Client: My target is a DUF3572 domain-containing protein from Alphaproteobacteria: MRQSKPSAQAETIALNLLEYIASDGDRLAAFLGTTGFAAGDLRAAAGNPEFLAGVMDYAFGNEPLLVDYASSFRITPEELARAHHQLCGGTM

The starting design is a 93-residue minibinder: QARRRRRAFARRLEAFRRLLRRLARLFARSGGGSEEDAREFRRRYTLLYILLQMFEQAQARGEAEEELEFQLEIESFFQAFLRFIFRRLRRAQ

Co-folded model of the target and the binder:
């Protein structure tokens, strides 16, 4: 029976998503405008795993972004859903 | 004075970007080999990159108060990032 570390792959998927959002000015502007993050929130996020859960929450509420990201990174819907669950509700 | 301050920070921003690339190369070469350290490096690098983009967008819009706020946050973030990198490099020795 295999156990993978629940957050390692999930964290990588969320980091790739964050980089994908940041790489395009329109995607980044929409992200910041929708979430309301300010500069200080981003500085605090460096040591806060909950930030990556928020990135995934944003994407799951933005289907065009999620689909484009998944296609660009060859991520299956099952992998995305598992990553989201592990980041947001792995303890539930 | 504001214009001179903005030009001085713009030069530092370019220097920050160059230093980030060099630090990424040094971190990879030093055997920053734990997957957790690599993910933390990527997290910190990406967040700093976002702050730099926000600064550039505020600068393009001419929003001087936002520019100053972002400049202060970027400088603080970068100092913390350097501490992370150098502590990791010291432990690898």
């Amino acid at each position: 029976m295999r156990q993978s570390k629940p957050s390692a792959q999930a964290e990588t998927i969320a980091l790739n998503l964050l980089e994908y959002i940041a790489s395009d000015g329109d995607r980044l502007a929409a992200f910041l405008g929708t979430t309301g993050f300010a500069a200080g929130d981003l500085r605090a996020a460096a040591g806060n795993p909950e930030f990556l859960a928020g990135v995934m929450d944003y994407a799951f509420g933005n289907e065009p972004l999620l689909v484009d990201y998944a296609s660009s990174f060859r991520i299956t819907p099952e992998e995305l859903a598992r990553a989201h669950h592990q980041l947001c509700g792995g303890t539930m | 004075q504001a214009r001179r301050r903005r030009r001085a920070f713009a030069r530092r921003l370019e220097a920050f970007r160059r230093l980030l690339r060099r630090l990424a190369r040094l971190f990879a070469r030093s055997g920053g080999g734990s997957e957790e350290d690599a993910r933390e490096f990527r997290r910190r690098y990406t967040l700093l990159y976002i702050l730099l983009q926000m600064f550039e967008q505020a600068q393009a819009r001419g929003e001087a108060e936002e520019e100053l706020e972002f400049q202060l946050e970027i400088e603080s973030f970068f100092q913390a990032f350097l501490r992370f990198i150098f502590r990791r490099l010291r432990r690898a020795q």

How does it sit?

Consultant: Every structure and outcome here is computed, not measured. The binder's second helix lays Leu47, Ile50, Leu51 and Met54 on a nonpolar target patch that includes Leu18, Leu28, Leu32, Leu42 and Phe51. Binder Arg39 and Arg42 form salt bridges with target Glu11 and Glu19. From the third helix, Glu73 and Phe77 meet target Arg43. Each mutant is compared with the baseline, the best design so far.

Client: Is asparagine in place of the binder's Glu73 predicted to strengthen or weaken binding?

Consultant: To strengthen it, so this becomes the baseline. Asparagine still touches target Ala39 and Arg43, but trades the salt bridge to Arg43 for a neutral hydrogen bond. The contacts alone don't explain the gain.

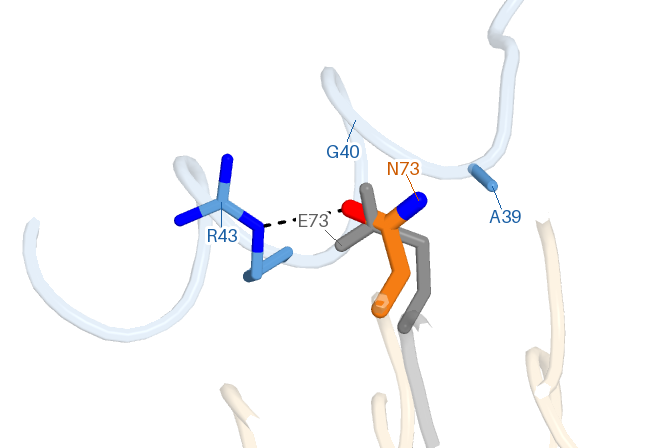
Asparagine in place of Glu73 near target Ala39 and Arg43, with the old side chain gray, the new one orange and target residues blue. Only one of the repeated predictions is pictured each time, with dashes for its possible hydrogen bonds; the text counts only contacts that most of the models share.

Client: Do asparagine in place of Arg42 and histidine in place of Asn73 make a better binder?

Consultant: No, a far poorer one is predicted, with no reliable placement on the target. Binder Arg42 reaches target Asn16 and Glu19, and asparagine is shorter and uncharged, though either change could be responsible.

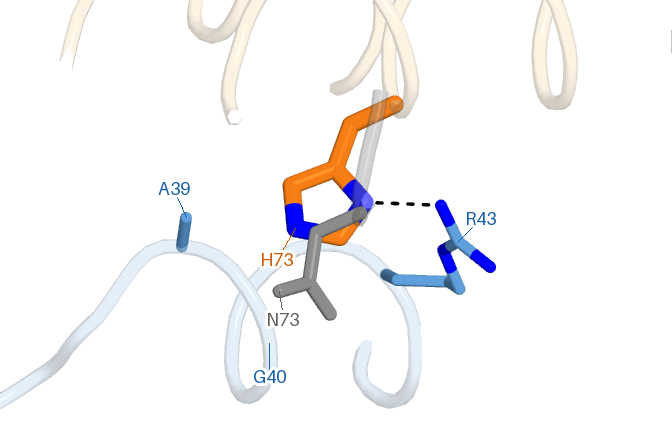
Histidine in place of Asn73, near target Ala39, Gly40 and Arg43.

Client: Does binding rise with lysine in place of Gln53 and leucine in place of Ser76?

Consultant: Yes, predicted binding rises, and both are kept. Lysine rests on target Leu28 as glutamine does. Leucine lies against target Arg43, which serine only grazes, so covering that arginine's hydrocarbon stem may help.

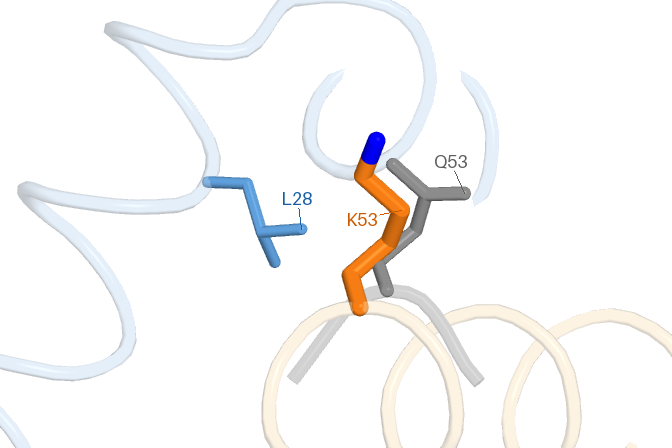
Lysine in place of Gln53, beside target Leu28.

Client: What about asparagine in place of Arg42, leucine in place of Phe77 and arginine in place of Leu82?

Consultant: They are predicted to weaken binding greatly, leaving the pose uncertain. The salt bridge to target Glu19 is sacrificed again, along with the ring against target Arg43 and Ala46. Binder Leu82 has no lasting target contact to lose.

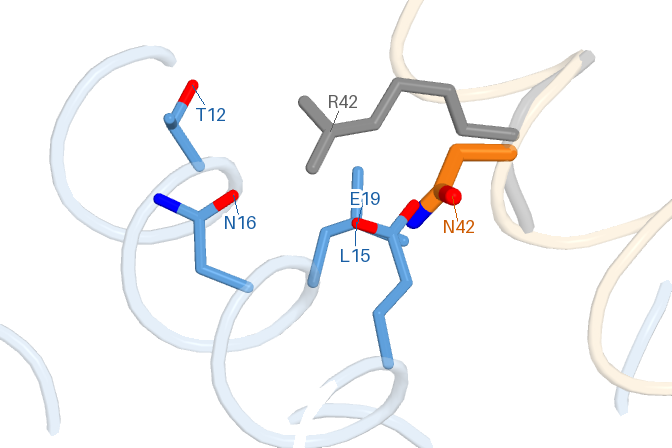
Asparagine in place of Arg42, laid onto the earlier pose near target Leu15, Asn16 and Glu19.

Client: Is the mutant with tyrosine in place of Asn73 better than the baseline?

Consultant: No, it is modelled as a far poorer binder. The ring touches target Ala39 and Gly40 but loses the hydrogen bond to target Arg43. Contacts shift further away too: the binder's own Arg43 lets go of target Leu15 and the Ala46 backbone. The bulky ring may reseat the binder.

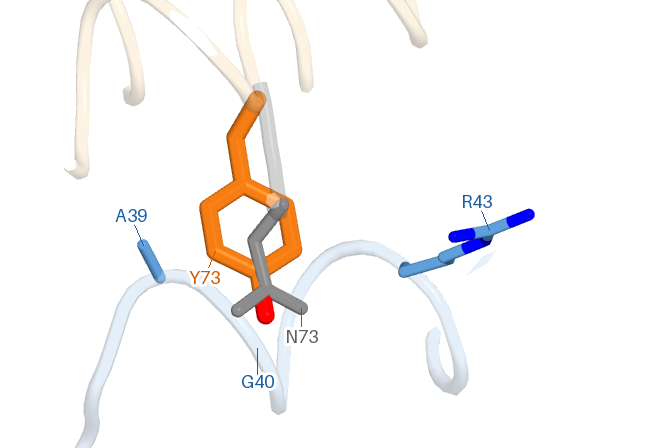
Tyrosine in place of Asn73, near target Ala39, Gly40 and Arg43.

Client: Does binding rise with lysine in place of Leu51, alanine in place of Leu76 and aspartate in place of Phe77?

Consultant: No, predicted binding falls steeply, and no dependable pose emerges. Three large nonpolar side chains leave target Ala39, Leu42, Arg43 and Ala46 at once. Putting lysine's charge against target Leu42 is plausibly part of the cost.

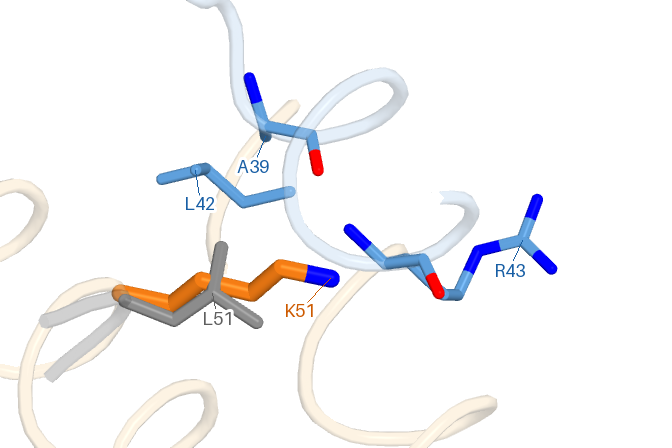
Lysine in place of Leu51, laid onto the earlier pose near target Ala39, Leu42 and Arg43.

Client: Would leucine in place of Arg42 and glutamate in place of Lys53 strengthen or weaken binding?

Consultant: They are predicted to weaken it severely, again without a settled pose. Leucine cannot hydrogen-bond to target Asn16 or pair with Glu19, while glutamate brings a negative charge toward target Leu28. Their effects can't be separated.

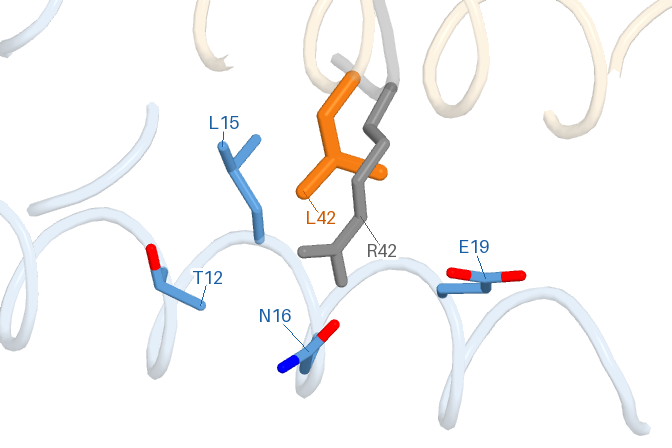
Leucine in place of Arg42, near target Leu15, Asn16 and Glu19.

Client: Does glutamine in place of Asn73 give a better binder?

Consultant: No, the two are predicted to be on par, so asparagine stays. The longer amide touches target Ala39 and Gly40 and keeps the hydrogen bond to target Arg43, which suggests either amide suits this spot.

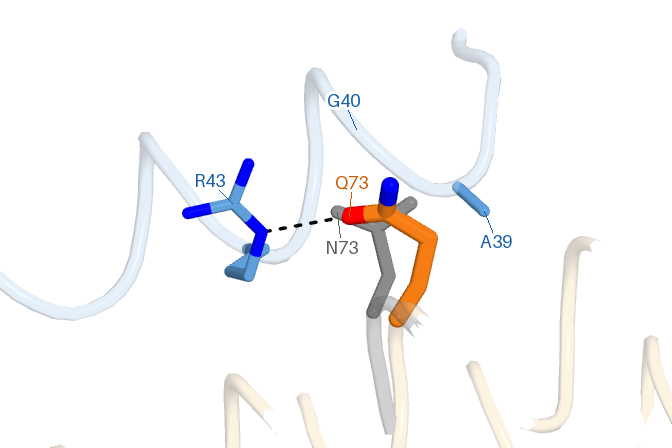
Glutamine in place of Asn73, near target Ala39, Gly40 and Arg43.

Client: Does binding rise with threonine in place of Phe70, tyrosine in place of Asn73 and aspartate in place of Phe77?

Consultant: No, it is expected to fall. Threonine still touches target Ala39, and aspartate gains a salt bridge to target Arg43 but loses Ala46. Position 73's hydrogen bond disappears, and binder Arg43 loses the same contacts as with tyrosine alone. The new charge pair apparently can't cover the losses.

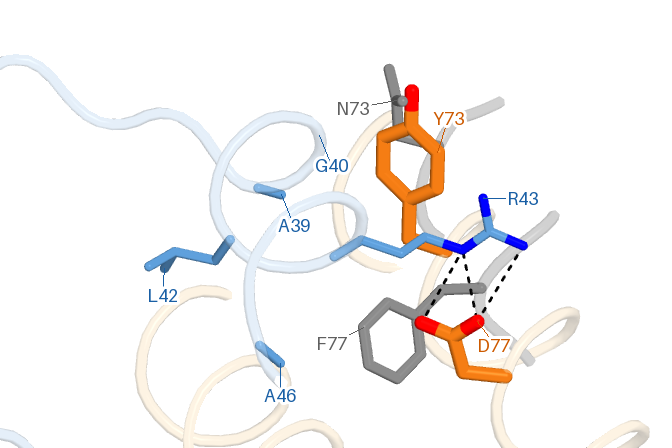
Tyrosine in place of Asn73 and aspartate in place of Phe77, near target Ala39, Arg43 and Ala46.

Client: How about phenylalanine in place of Leu47, arginine in place of Lys53 and glutamine in place of Phe70?

Consultant: They are predicted to weaken binding greatly. The new ring exchanges target Ala45 for Leu42, arginine leaves target Leu28 to hydrogen-bond with the Ala22 backbone, and glutamine loses target Ala39. Binder Arg43 also loses its backbone hydrogen bond, so the fit seems broadly disturbed.

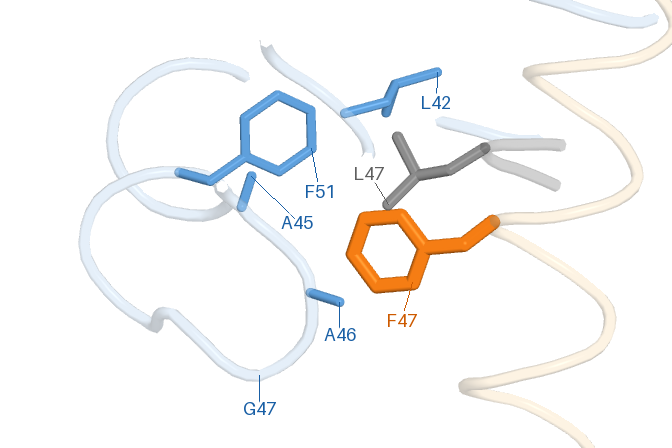
Phenylalanine in place of Leu47, near target Leu42, Ala45, Ala46 and Phe51.

Client: Is the binder better with asparagine in place of Arg42, valine in place of Arg43 and histidine in place of Asn73?

Consultant: No, it is predicted to be far poorer, with no trustworthy pose. These shorter side chains likely cannot replace the two arginines' links to target Asn16, Glu19 and the Ala46 backbone.

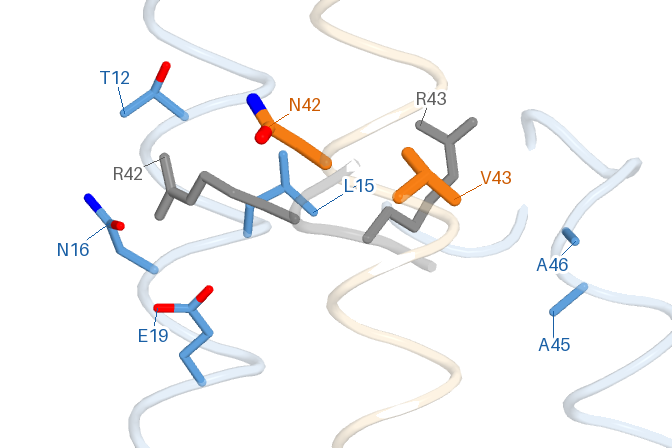
Asparagine in place of Arg42 and valine in place of Arg43, near target Asn16, Glu19 and Ala46.

Client: Does binding rise with just histidine in place of Arg42?

Consultant: No, computed binding falls sharply. Histidine touches target Leu15 and hydrogen-bonds to Glu19, but the salt bridge and the bond to Asn16 vanish. This lone change suggests that arginine's reach and charge matter, which fits every earlier mutant lacking it.

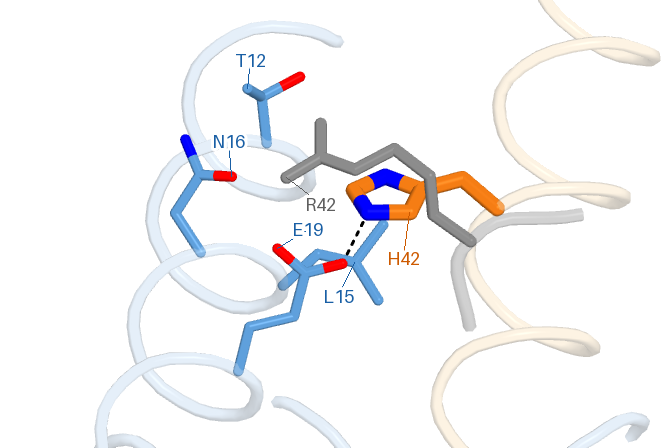
Histidine in place of Arg42, near target Leu15, Asn16 and Glu19.

Client: Do tyrosine in place of Lys53 and glutamate in place of Ala80 strengthen or weaken binding?

Consultant: They are predicted to strengthen it, and both enter the baseline. Tyrosine's broad ring covers target Leu32 as well as Leu28. Glutamate forms a salt bridge with target Arg43, where alanine makes no stable contact. Either or both could account for the gain.

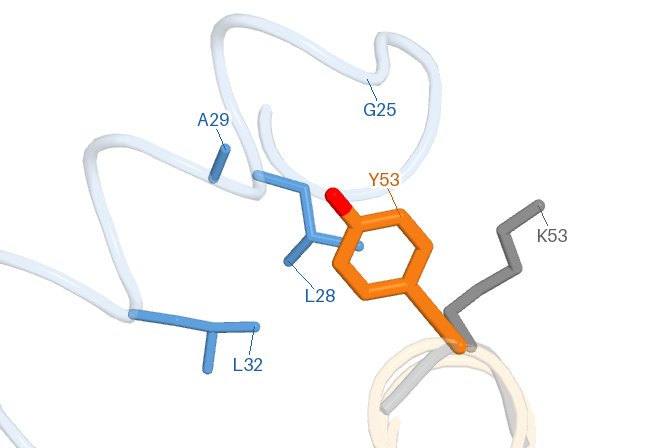
Tyrosine in place of Lys53, beside target Leu28 and Leu32.

Client: Do alanine in place of Arg44 and isoleucine in place of Leu51 make a better binder?

Consultant: No, a far poorer one is expected. Alanine hardly reaches target Ala46, which the arginine lies against. Isoleucine keeps target Leu42 but swaps Ala39 for Arg43; branching nearer the backbone may fit this site less well.

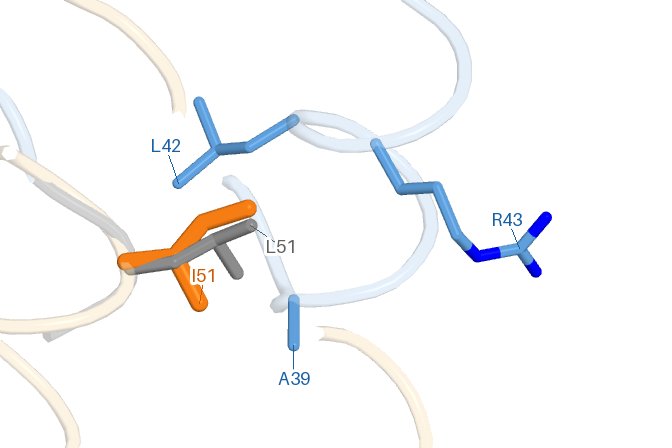
Isoleucine in place of Leu51, near target Ala39, Leu42 and Arg43.

Client: Does binding rise with tyrosine in place of Leu51, isoleucine in place of Phe70 and tryptophan in place of Leu76?

Consultant: No, predicted binding falls a long way. Tyrosine adds hydrogen bonds to the backbone of target Ala39 and Arg43, tryptophan stays on that arginine, and isoleucine only brushes Ala39. But binder Asn73 and Phe77 lose their respective bond and packing with target Arg43, and binder Arg44 loses target Ala46. The bigger rings may crowd their neighbours.

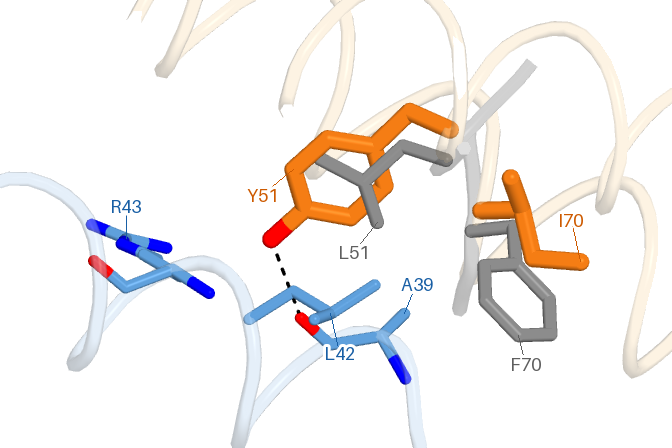
Tyrosine in place of Leu51 and isoleucine in place of Phe70, near target Ala39, Leu42 and Arg43.

Client: What do arginine in place of Tyr45 and leucine in place of Tyr49 do to binding?

Consultant: Predicted binding stays about the same, so neither is kept. Position 45 gains a salt bridge to target Glu19, while position 49 loses target Ala22. The two may cancel, or both may matter little.

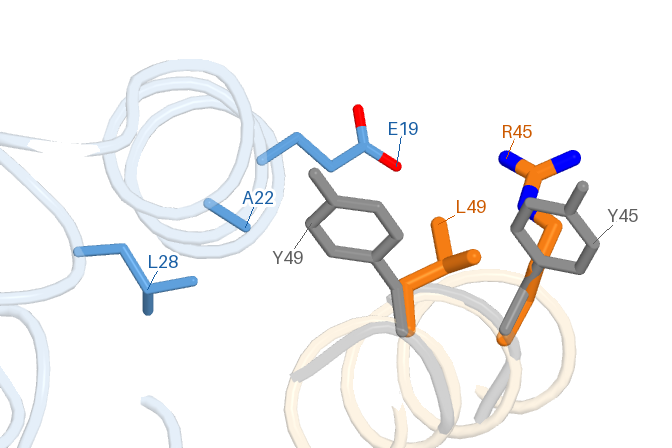
Arginine in place of Tyr45 and leucine in place of Tyr49, near target Glu19 and Ala22.

Client: Is the binder better with glutamine in place of Glu40, valine in place of Thr46 and isoleucine in place of Phe70?

Consultant: Yes, it is predicted to be better, and all three are kept. Their own contacts hold: glutamine skims target Ala46, valine meets target Leu18 and Glu19, and isoleucine touches target Ala39. Binder Arg43, however, gains hydrogen bonds to the backbone of target Ala45 and Asn48, and contact with Phe51. Valine may suit Leu18 better than polar threonine, but no single change can be credited.

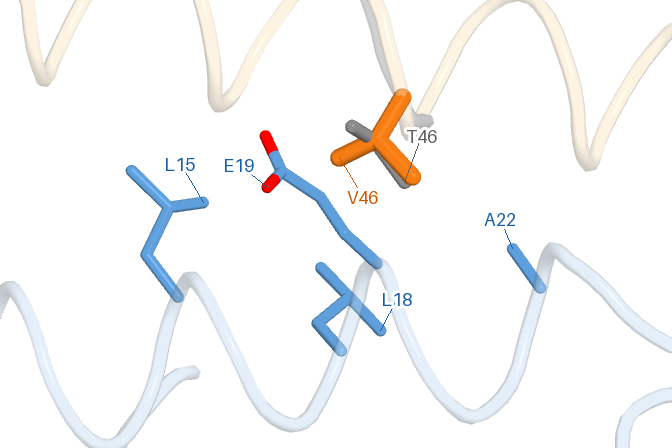
Valine in place of Thr46, near target Leu18 and Glu19.

Client: Does binding rise with tyrosine in place of Leu47 and lysine in place of Leu76?

Consultant: No, it is predicted to fall drastically, with no convincing pose. Tyrosine may be too large for leucine's place among target Ala45, Ala46 and Phe51, and lysine may repel target Arg43.

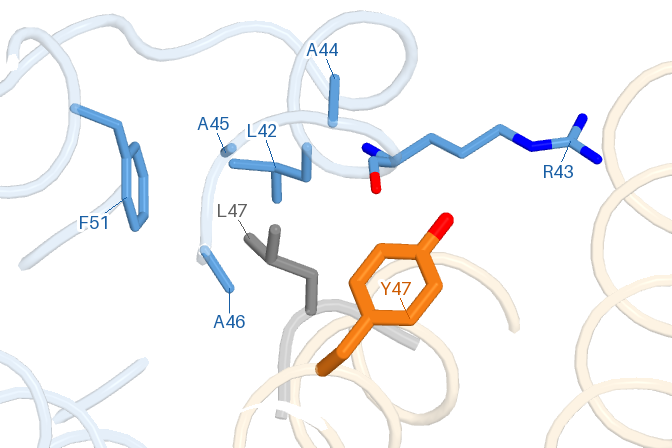
Tyrosine in place of Leu47, near target Ala45, Ala46 and Phe51.

Client: Which design is best overall?

Consultant: The one carrying Gln40, Val46, Tyr53, Ile70, Asn73, Leu76 and Glu80. It is predicted to bind far better than the start, with a confidently modelled interface. Its sequence is: QARRRRRAFARRLEAFRRLLRRLARLFARSGGGSEEDARQFRRRYVLLYILLYMFEQAQARGEAEEELEIQLNIELFFQEFLRFIFRRLRRAQ

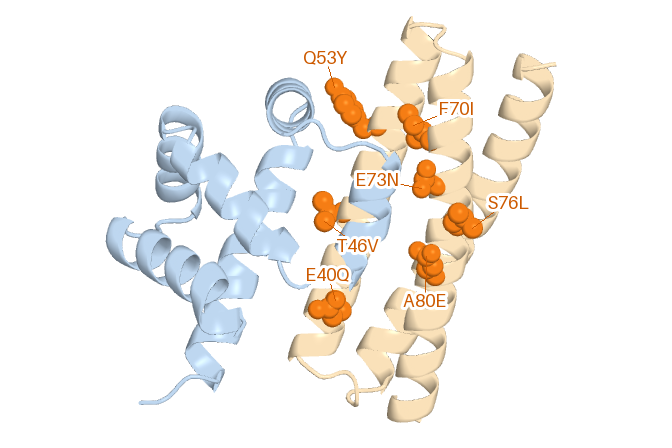
The final complex, target pale blue and binder pale orange, with side chains that differ from the start as orange spheres.

Client: So what does this target want from a binder?

Consultant: The predictions favor arginine at binder position 42, reaching target Asn16 and Glu19, with binder Arg39 pairing with target Glu11 and binder Arg43 and Arg44 gripping the target backbone around Ala46. They favor a nonpolar core of binder Val46, Leu47, Ile50, Leu51 and Met54, with Tyr53 over target Leu28 and Leu32. Around target Arg43, they favor an amide at binder position 73, nonpolar cover from Leu76 and Phe77, and a charge partner in Glu80.

They argue against replacing binder Arg42 or putting tyrosine at 73. Rings at 47 and substitutes for Leu51 also look unfavorable, though these appear only alongside other changes. An extra salt bridge or hydrogen bond does not reliably improve predicted binding when existing contacts are lost with it.